Nanobody against a DUF6894 domain-containing protein: what each change does at the interface

The surface this nanobody covers is one face of a small Methylobacterium protein, the DUF6894 domain-containing protein. It combines an exposed helix face, neighbouring strand residues and a charged loop. Greasy patches sit beside acidic and basic side chains, so a binder meets both characters at once. Every structure and every binding outcome on this page is a computer prediction; nothing here has been measured.

Target sequence: MPRFFIDLHDGTELVRDKDGYDLPSLEAARSQAVKIMTRIAQGLSDRPGRQDYIAAVRDDAGVVRMRFRVSLDAGPVG
Starting nanobody sequence: QVQLVESGGGLVQPGGSLRLSCAASGSISSRSSRGWYRQAPGKQRELVAHILPFNITDYADSVKGRFTISRDNAKNTVYLQMNSLKPEDTAVYYCNEQSLGSVGPGIPGPGDSNSWGQGTQVTVSS

Folding the sequences together gives this model.
Amino acid sequence: MPRFFIDLHDGTELVRDKDGYDLPSLEAARSQAVKIMTRIAQGLSDRPGRQDYIAAVRDDAGVVRMRFRVSLDAGPVG
Amino acid sequence: QVQLVESGGGLVQPGGSLRLSCAASGSISSRSSRGWYRQAPGKQRELVAHILPFNITDYADSVKGRFTISRDNAKNTVYLQMNSLKPEDTAVYYCNEQSLGSVGPGIPGPGDSNSWGQGTQVTVSS
């Protein structure tokens, strides 16, 4: 079973995945990262301004295979 | 695995304050969600507060402005500071640890990757 690691980053702080996930494919790792980013996005609803969060999927060789970004840019129009 | 122990509950008068603590034994992933839920007699367990990575917090509308969730990673402990307590806040308070991406925004189910404490009673009464 391949192992993937999903690190999170907000521009100033890195949350490194020390445990990893045993997942059958890179596509499964993609789905896991999407679930994580969706959960983070739910917590942003009360925060004003621009916020960016990045997830990086690493394989067990330490190579980053994918990156995801969730961006919220909420402000008045006009 | 991970064991969660709540403390700090008790009896308090309306308008009073309590601070709940949830100490974890074992390794807690920094990518996990920690939270507090409560259950009053005859009611379903409900979310009180979450703390996510990057100190992203989320509160139930009924406690917003009165309760504050925080954590001390050095002690593996999550706190719930409860101010301006009301009789409606009377419940058993449970702490929770949950892997991110295991479930959606609802209460974790039995098949989810999560852990619960045994609960601490909070009673707000004259």

Numbering runs sequentially along each chain and does not follow an antibody scheme. On the target, the helix offers Q32, K35, I36, R39, I40, G43 and L44; the strands offer I6, L8, H9 and Y53; the loops offer D10, E13, V15 to Y21, D46 and R47. In the starting model, binder F54 (CDR2) is buried among L8, H9, D10, E13, V15 and Y53. I56 (CDR2) lies against G43, L44 and Y53, while L52 (CDR2) and L100 (CDR3) reach R39, L100 also touching I36. R31 (CDR1) pairs with D17 and D19 and contacts Y21, and framework K64 pairs with D46. Each candidate below is compared with the working design, the best one so far.

1. The first candidate makes the change S99D in CDR3, and its predicted affinity is about the same. The working design stays as it is. S99 has no lasting contact with the target, whereas D99 hydrogen-bonds to the target's Y21 and rests against it. The likely reading is that one polar contact at the edge of the interface adds little by itself.

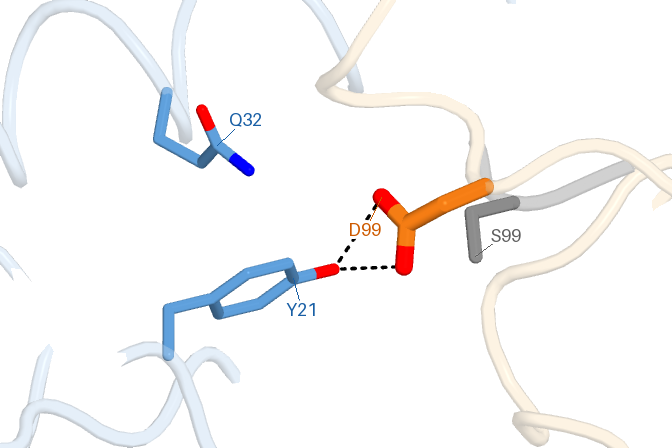
Close-up of S99D, with the old side chain gray, the new one orange and the target's Y21 and Q32 blue. The close-ups each come from a single predicted structure, whose polar contacts are dashed; the text goes by what most predictions agree on, which may be fewer bonds.

2. Next comes F54R in CDR2. This candidate is predicted to bind far more weakly, so F54 stays. The phenylalanine fills a pocket formed by the target's L8, H9, D10, E13, V15 and Y53. With arginine the model settles on no reliable pose, so no new contacts can be read. A plausible reason is that a long charged side chain is a poor substitute for an aromatic ring against L8, V15 and Y53, even with acids nearby.

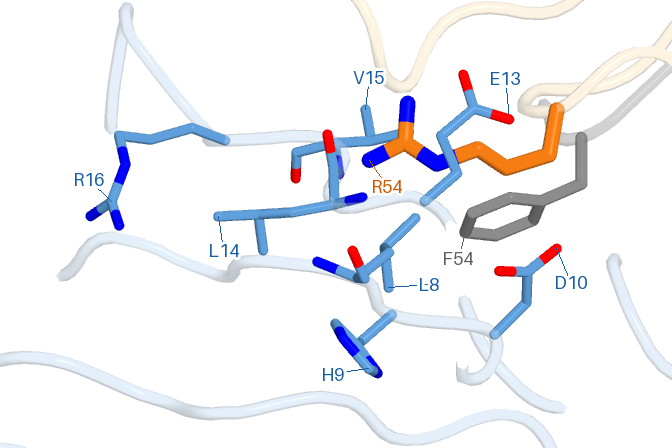
Close-up of F54R, the variant laid onto the earlier design's pose, with the target's L8, H9, D10, E13, L14, V15 and R16.

3. Three changes arrive together: R31K + I56H + L100A. The candidate is predicted to bind more weakly and is set aside. In the working design R31 pairs with D17 and D19, I56 covers G43, L44 and Y53, and L100 lies on I36 and R39. The new pose is too uncertain to show what replaces these contacts. Lost greasy surface at 56 and 100 may contribute, but the three changes cannot be separated.

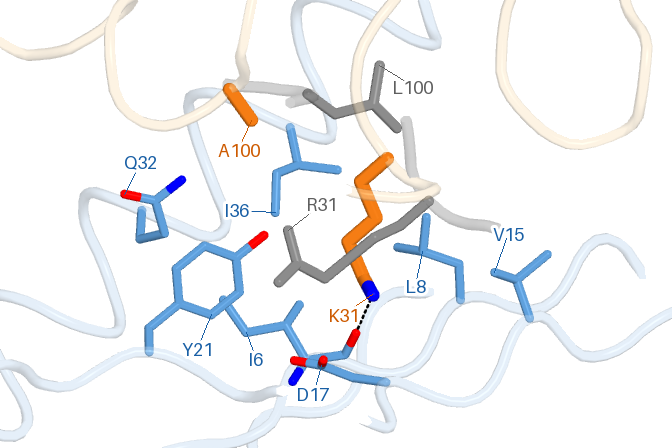
Close-up of R31K and L100A, with the target's I6, L8, V15, D17, Y21, Q32 and I36.

4. R31D reverses the charge at this CDR1 position, yet predicted affinity barely moves, and R31 is kept. The arginine's salt bridges to D17 and D19 and its contacts with Y21 disappear, and D31 sits close to D17, which carries the same charge. Elsewhere, binder V103 comes to rest on R39. The contacts alone would suggest a loss, so they don't explain this result; perhaps the arginine's exposed salt bridges are worth little in the prediction.

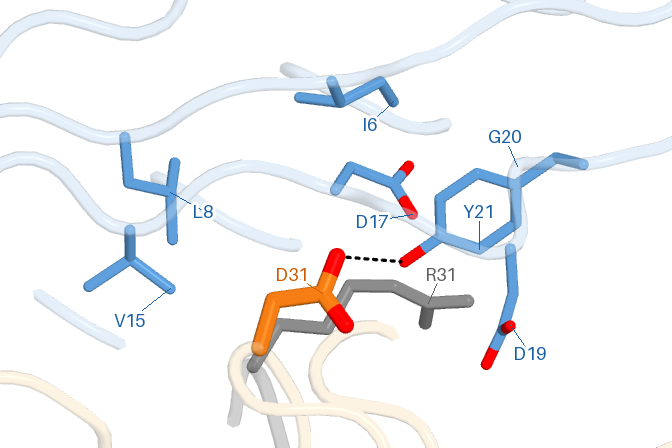
Close-up of R31D, with the target's I6, L8, V15, D17, D19, G20 and Y21.

5. With P105D in CDR3, the candidate is predicted to bind about as tightly as the working design, which remains unchanged. P105 only grazes Q42 of the target. D105 makes a hydrogen bond to K35 through its backbone, and G101 forms a backbone hydrogen bond to Q32. These gains probably count for little because they lie at the margin of the interface.

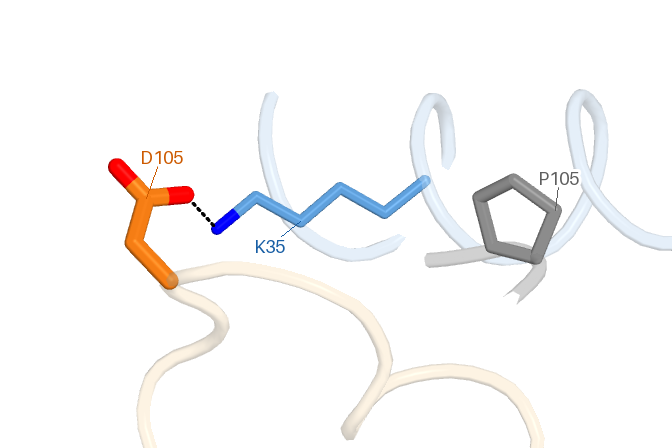
Close-up of P105D, the old binder laid onto the new pose, with the target's K35.

6. This candidate combines R31L + T57L + S99D, and it is predicted to bind more tightly. All three changes are carried forward. L31 gives up the arginine's salt bridges and instead lies against I6, L8, D17 and Y21. D99 again hydrogen-bonds to Y21 and rests on it, while residue 57 in CDR2 only grazes G43 before and after. Binder S30 also gains hydrogen bonds to K18 and D19. Leucine's match to the greasy I6 and L8 is a likely contributor, though R31L was not tried alone. S99D alone made no clear difference.

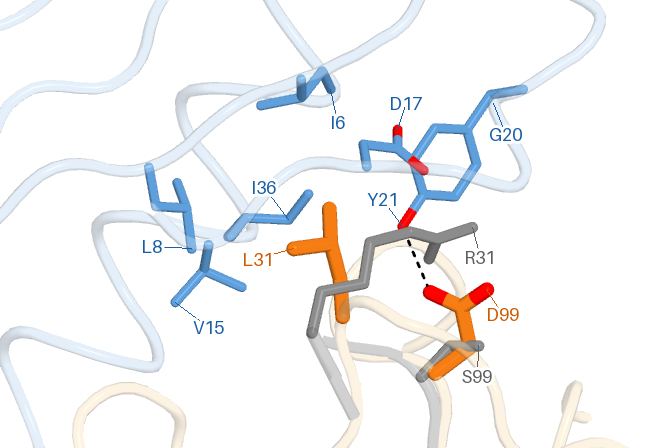
Close-up of R31L and S99D, with the target's I6, L8, V15, D17, G20, Y21 and I36.

7. N55G trims a CDR2 side chain to nothing, and no clear difference in predicted affinity follows. The working design keeps N55. That asparagine only skims the target's R47, and G55 has no lasting contact at all. Presumably there was little interaction here to lose.

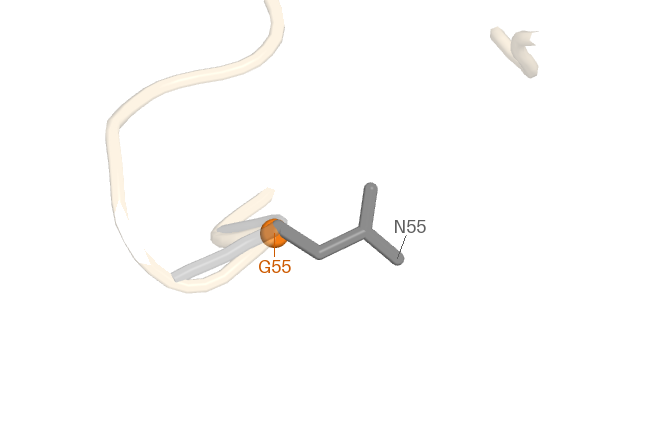
Close-up of N55G, where no target residue is close enough to be drawn.

8. In CDR1, S29R yields a candidate with higher predicted affinity, and the change joins the working design. S29 has only a marginal contact with D19 in the target's loop; R29 lies firmly against it. The opposite charges of arginine and aspartate, together with the longer side chain, probably favour this contact.

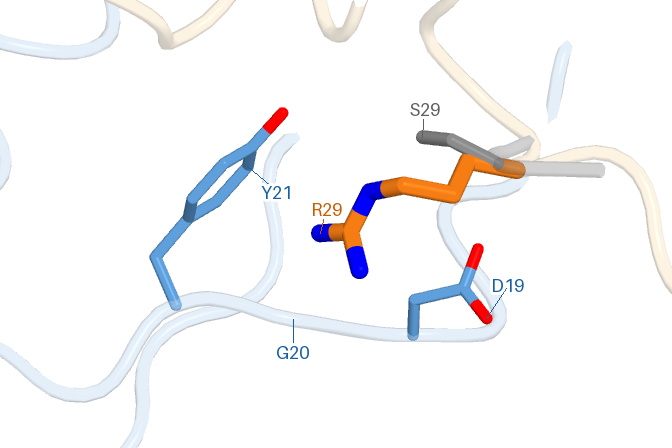
Close-up of S29R, with the target's D19, G20 and Y21.

9. L52F + P53E + D99G changes two CDR2 residues and one in CDR3. Predicted affinity is far lower, and none of the three is kept. Before the changes, L52 lightly touches R39, I40 and G43, P53 lies on L8 and I40, and D99 hydrogen-bonds to Y21. Afterwards the model gives no pose clear enough to interpret. Putting a charged glutamate where proline met L8 and I40 may hurt, but blame cannot be divided among the three.

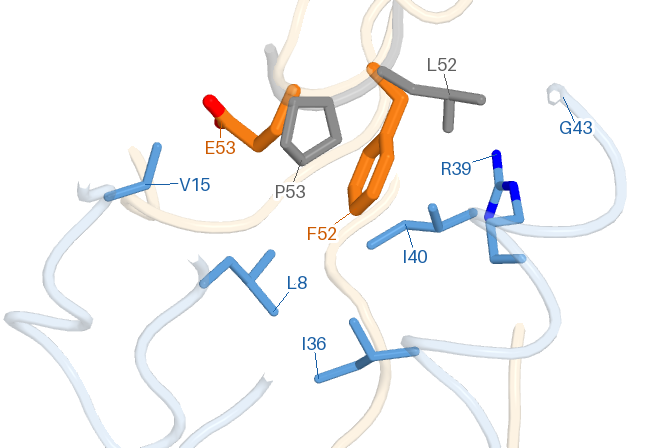
Close-up of L52F and P53E, with the target's L8, V15, I36, R39, I40 and G43.

10. V103S, in CDR3, leaves the prediction essentially where it was, so V103 remains. The valine has no lasting contact with the target in this design. S103 comes only marginally near K35, while G101 gains a backbone hydrogen bond to K35. A side chain that is hardly engaged probably has little to lose when it shrinks.

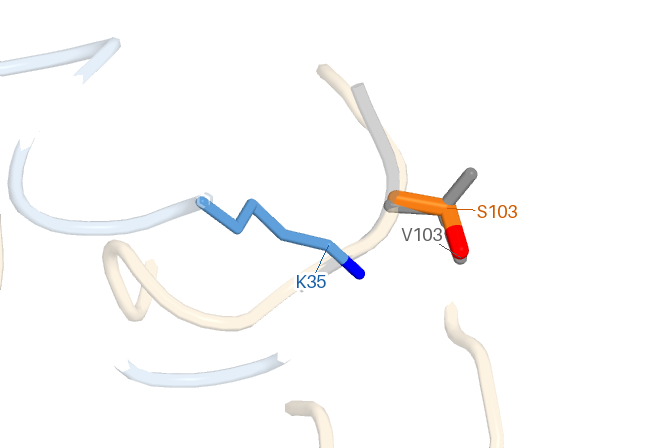
Close-up of V103S, with the target's K35.

11. I56V is a conservative trim in CDR2, and the candidate is predicted to bind with similar strength. I56 stays in the working design. Both side chains lie against G43 and L44 on the target's helix. Valine is slightly smaller but equally greasy, which likely explains why so little changes.

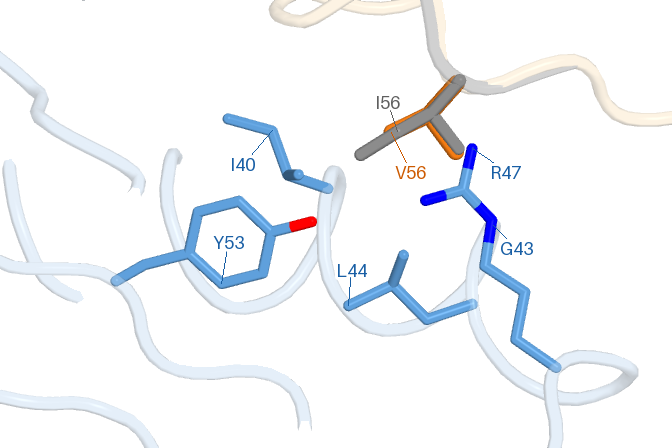
Close-up of I56V, with the target's I40, G43, L44, R47 and Y53.

12. F54Q returns to the pocket in CDR2, and this candidate is predicted to bind more weakly; F54 is retained. Q54 hydrogen-bonds to the backbone of L8 and E13 and to Y53, and still touches D10, E13, V15 and Y53. It no longer packs against L8 or H9. Nearby, P53 trades its contact with I40 for a backbone hydrogen bond to Y53, and D58 comes near the like-charged D46. The new hydrogen bonds seemingly fail to repay the loss of a large aromatic ring.

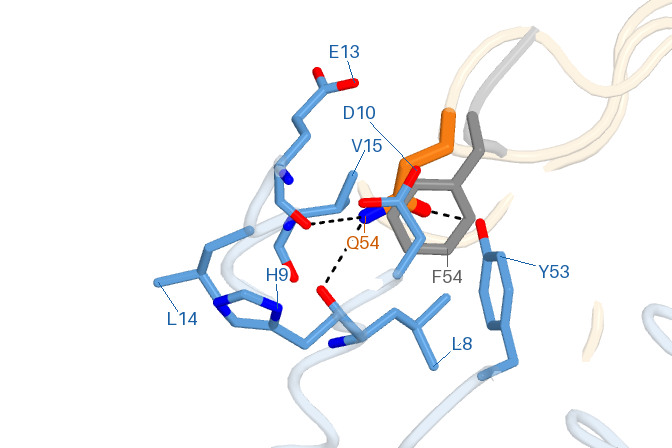
Close-up of F54Q, with the target's L8, H9, D10, E13, L14, V15 and Y53.

13. G101P alters the CDR3 backbone, and predicted affinity falls sharply. The working design keeps G101, whose backbone hydrogen-bonds to Q32. P101 rests on I36 and makes a backbone hydrogen bond to R39; L100 reaches Y21, and V103 reaches Q42 and G43. Against that, S30 loses its contact with D17 and a hydrogen bond to D19, and P53 leaves I40. The contact changes alone don't account for so large a drop, though proline's stiffness may suit this loop badly.

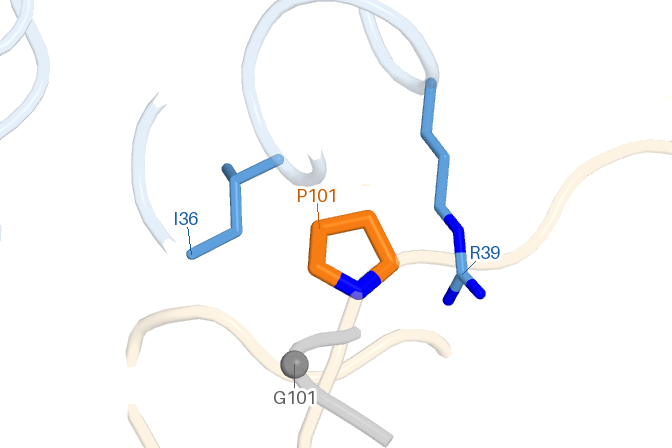
Close-up of G101P, the old binder laid onto the new pose, with the target's I36 and R39.

14. L31Y exchanges one large CDR1 side chain for another, with no clear change in predicted affinity. L31 is kept. Leucine touches I6, L8, D17 and Y21. Tyrosine keeps I6, L8 and D17, adds V15 and I36, and hydrogen-bonds to the backbone of I6, L8 and V15, but leaves Y21. F54 gains I40, while S30 loses D17 and L100 loses I36. The gains and losses may roughly cancel.

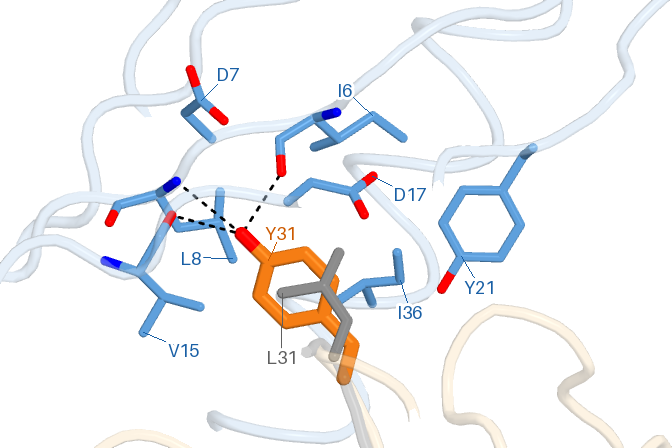
Close-up of L31Y, with the target's I6, D7, L8, V15, D17, Y21 and I36.

15. S33E places an acid in CDR1, and the candidate is predicted to bind more tightly. The change is carried forward. S33 has no lasting contact, whereas E33 lies on the target's R39 and forms a salt bridge with it. Around the same arginine, H50 gains a hydrogen bond, L52 packs and D58 forms a second salt bridge, while Q98 gives up its hydrogen bond. S30 loses its packing on D17, and P53 its packing on I40. The opposite charges of E33 and R39 probably drive the gain.

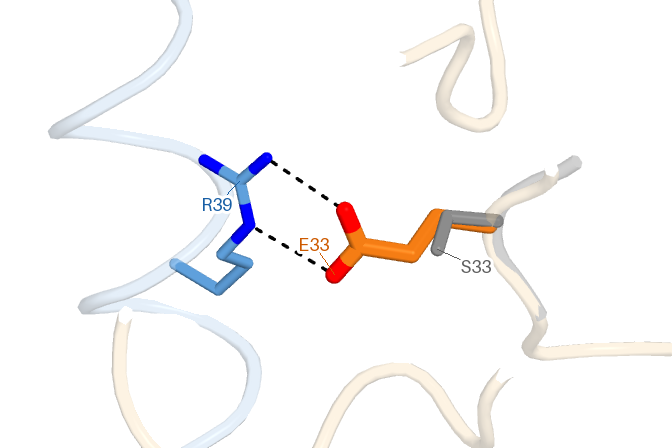
Close-up of S33E, with the target's R39.

16. S30V + L31Y + F54Y are tried together, and the candidate is predicted to bind far more weakly. None is adopted. V30 loses the side-chain hydrogen bonds to K18 and D19, though its backbone still bonds to D19. Y31 gains hydrogen bonds to the backbone of I6, L8 and V15, and Y54 gains one to L8 but no longer packs on L8 or H9. Elsewhere E33 no longer packs on R39, I56 leaves Y53, and the K64 to D46 salt bridge is lost. L31Y made no clear difference alone, so the fault may lie with S30V, F54Y or the combination.

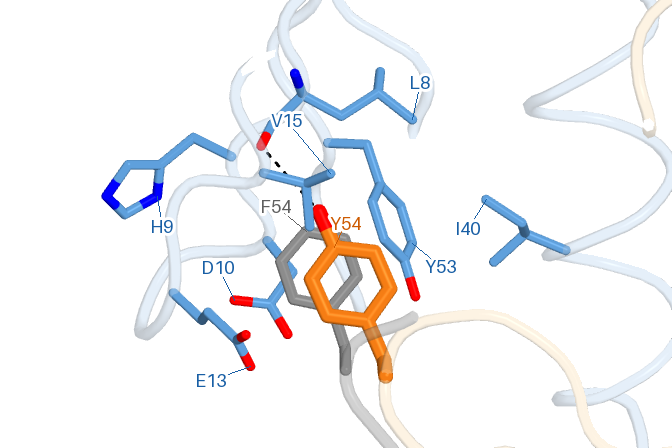
Close-up of F54Y, with the target's L8, H9, D10, E13, V15, I40 and Y53.

17. V103S is tried again, now alongside E33, and once more predicted affinity is about the same. The working design stands. Neither valine nor serine at this CDR3 position has a lasting contact with the target, which fits the small effect.

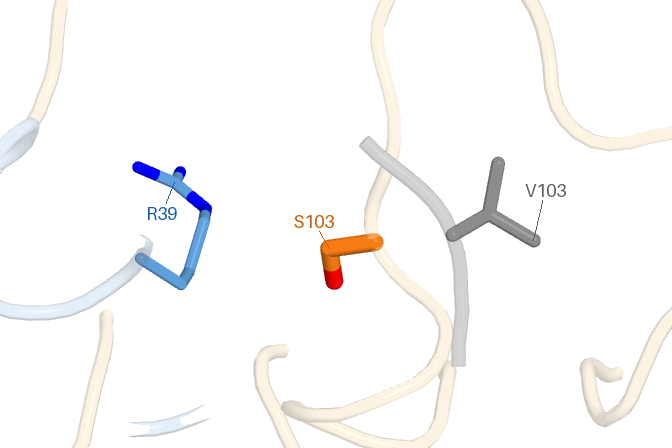
Close-up of V103S, with the target's R39.

The best design overall is therefore the one reached with S33E. It carries S29R, R31L, S33E, T57L and S99D, and is predicted to bind much more tightly than the starting nanobody, although its modelled interface is only moderately certain.

Final nanobody sequence: QVQLVESGGGLVQPGGSLRLSCAASGSIRSLSERGWYRQAPGKQRELVAHILPFNILDYADSVKGRFTISRDNAKNTVYLQMNSLKPEDTAVYYCNEQDLGSVGPGIPGPGDSNSWGQGTQVTVSS

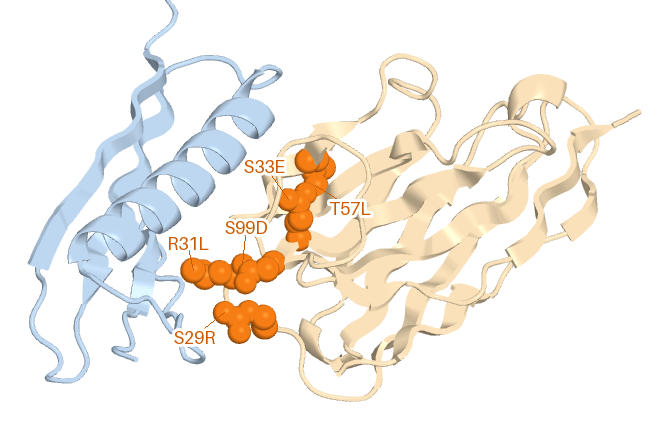
The whole final complex, target pale blue and binder pale orange, with the side chains that differ from the start (R29, L31, E33, L57 and D99) as orange spheres.

What this target wants from a binder

The predictions favor a large aromatic, greasy side chain at binder position 54, in the pocket around L8, V15 and Y53. Arginine and glutamine both did worse there alone; tyrosine was tried only in a losing combination, so its own effect is open. Position 56 suits a branched greasy residue against G43 and L44, with isoleucine and valine about equal. At position 31, leucine and tyrosine appear interchangeable over I6 and L8, and leucine arrived as part of an improved combination.

Charge pays where it meets its opposite: an acid at 33 facing the target's R39, and arginine at 29 beside D19. Yet salt bridges are not always decisive, since replacing R31 with aspartate cost little. D99 reaches Y21, but its benefit alone is unproven, as is that of L57.

The predictions advise against a polar or charged replacement for F54 and against proline at 101. Changing S30, L52, P53 or L100 also calls for caution, though each was altered only within a losing group. Positions 55, 103 and 105 tolerated the single changes tried, so they look like freer places to adjust other properties.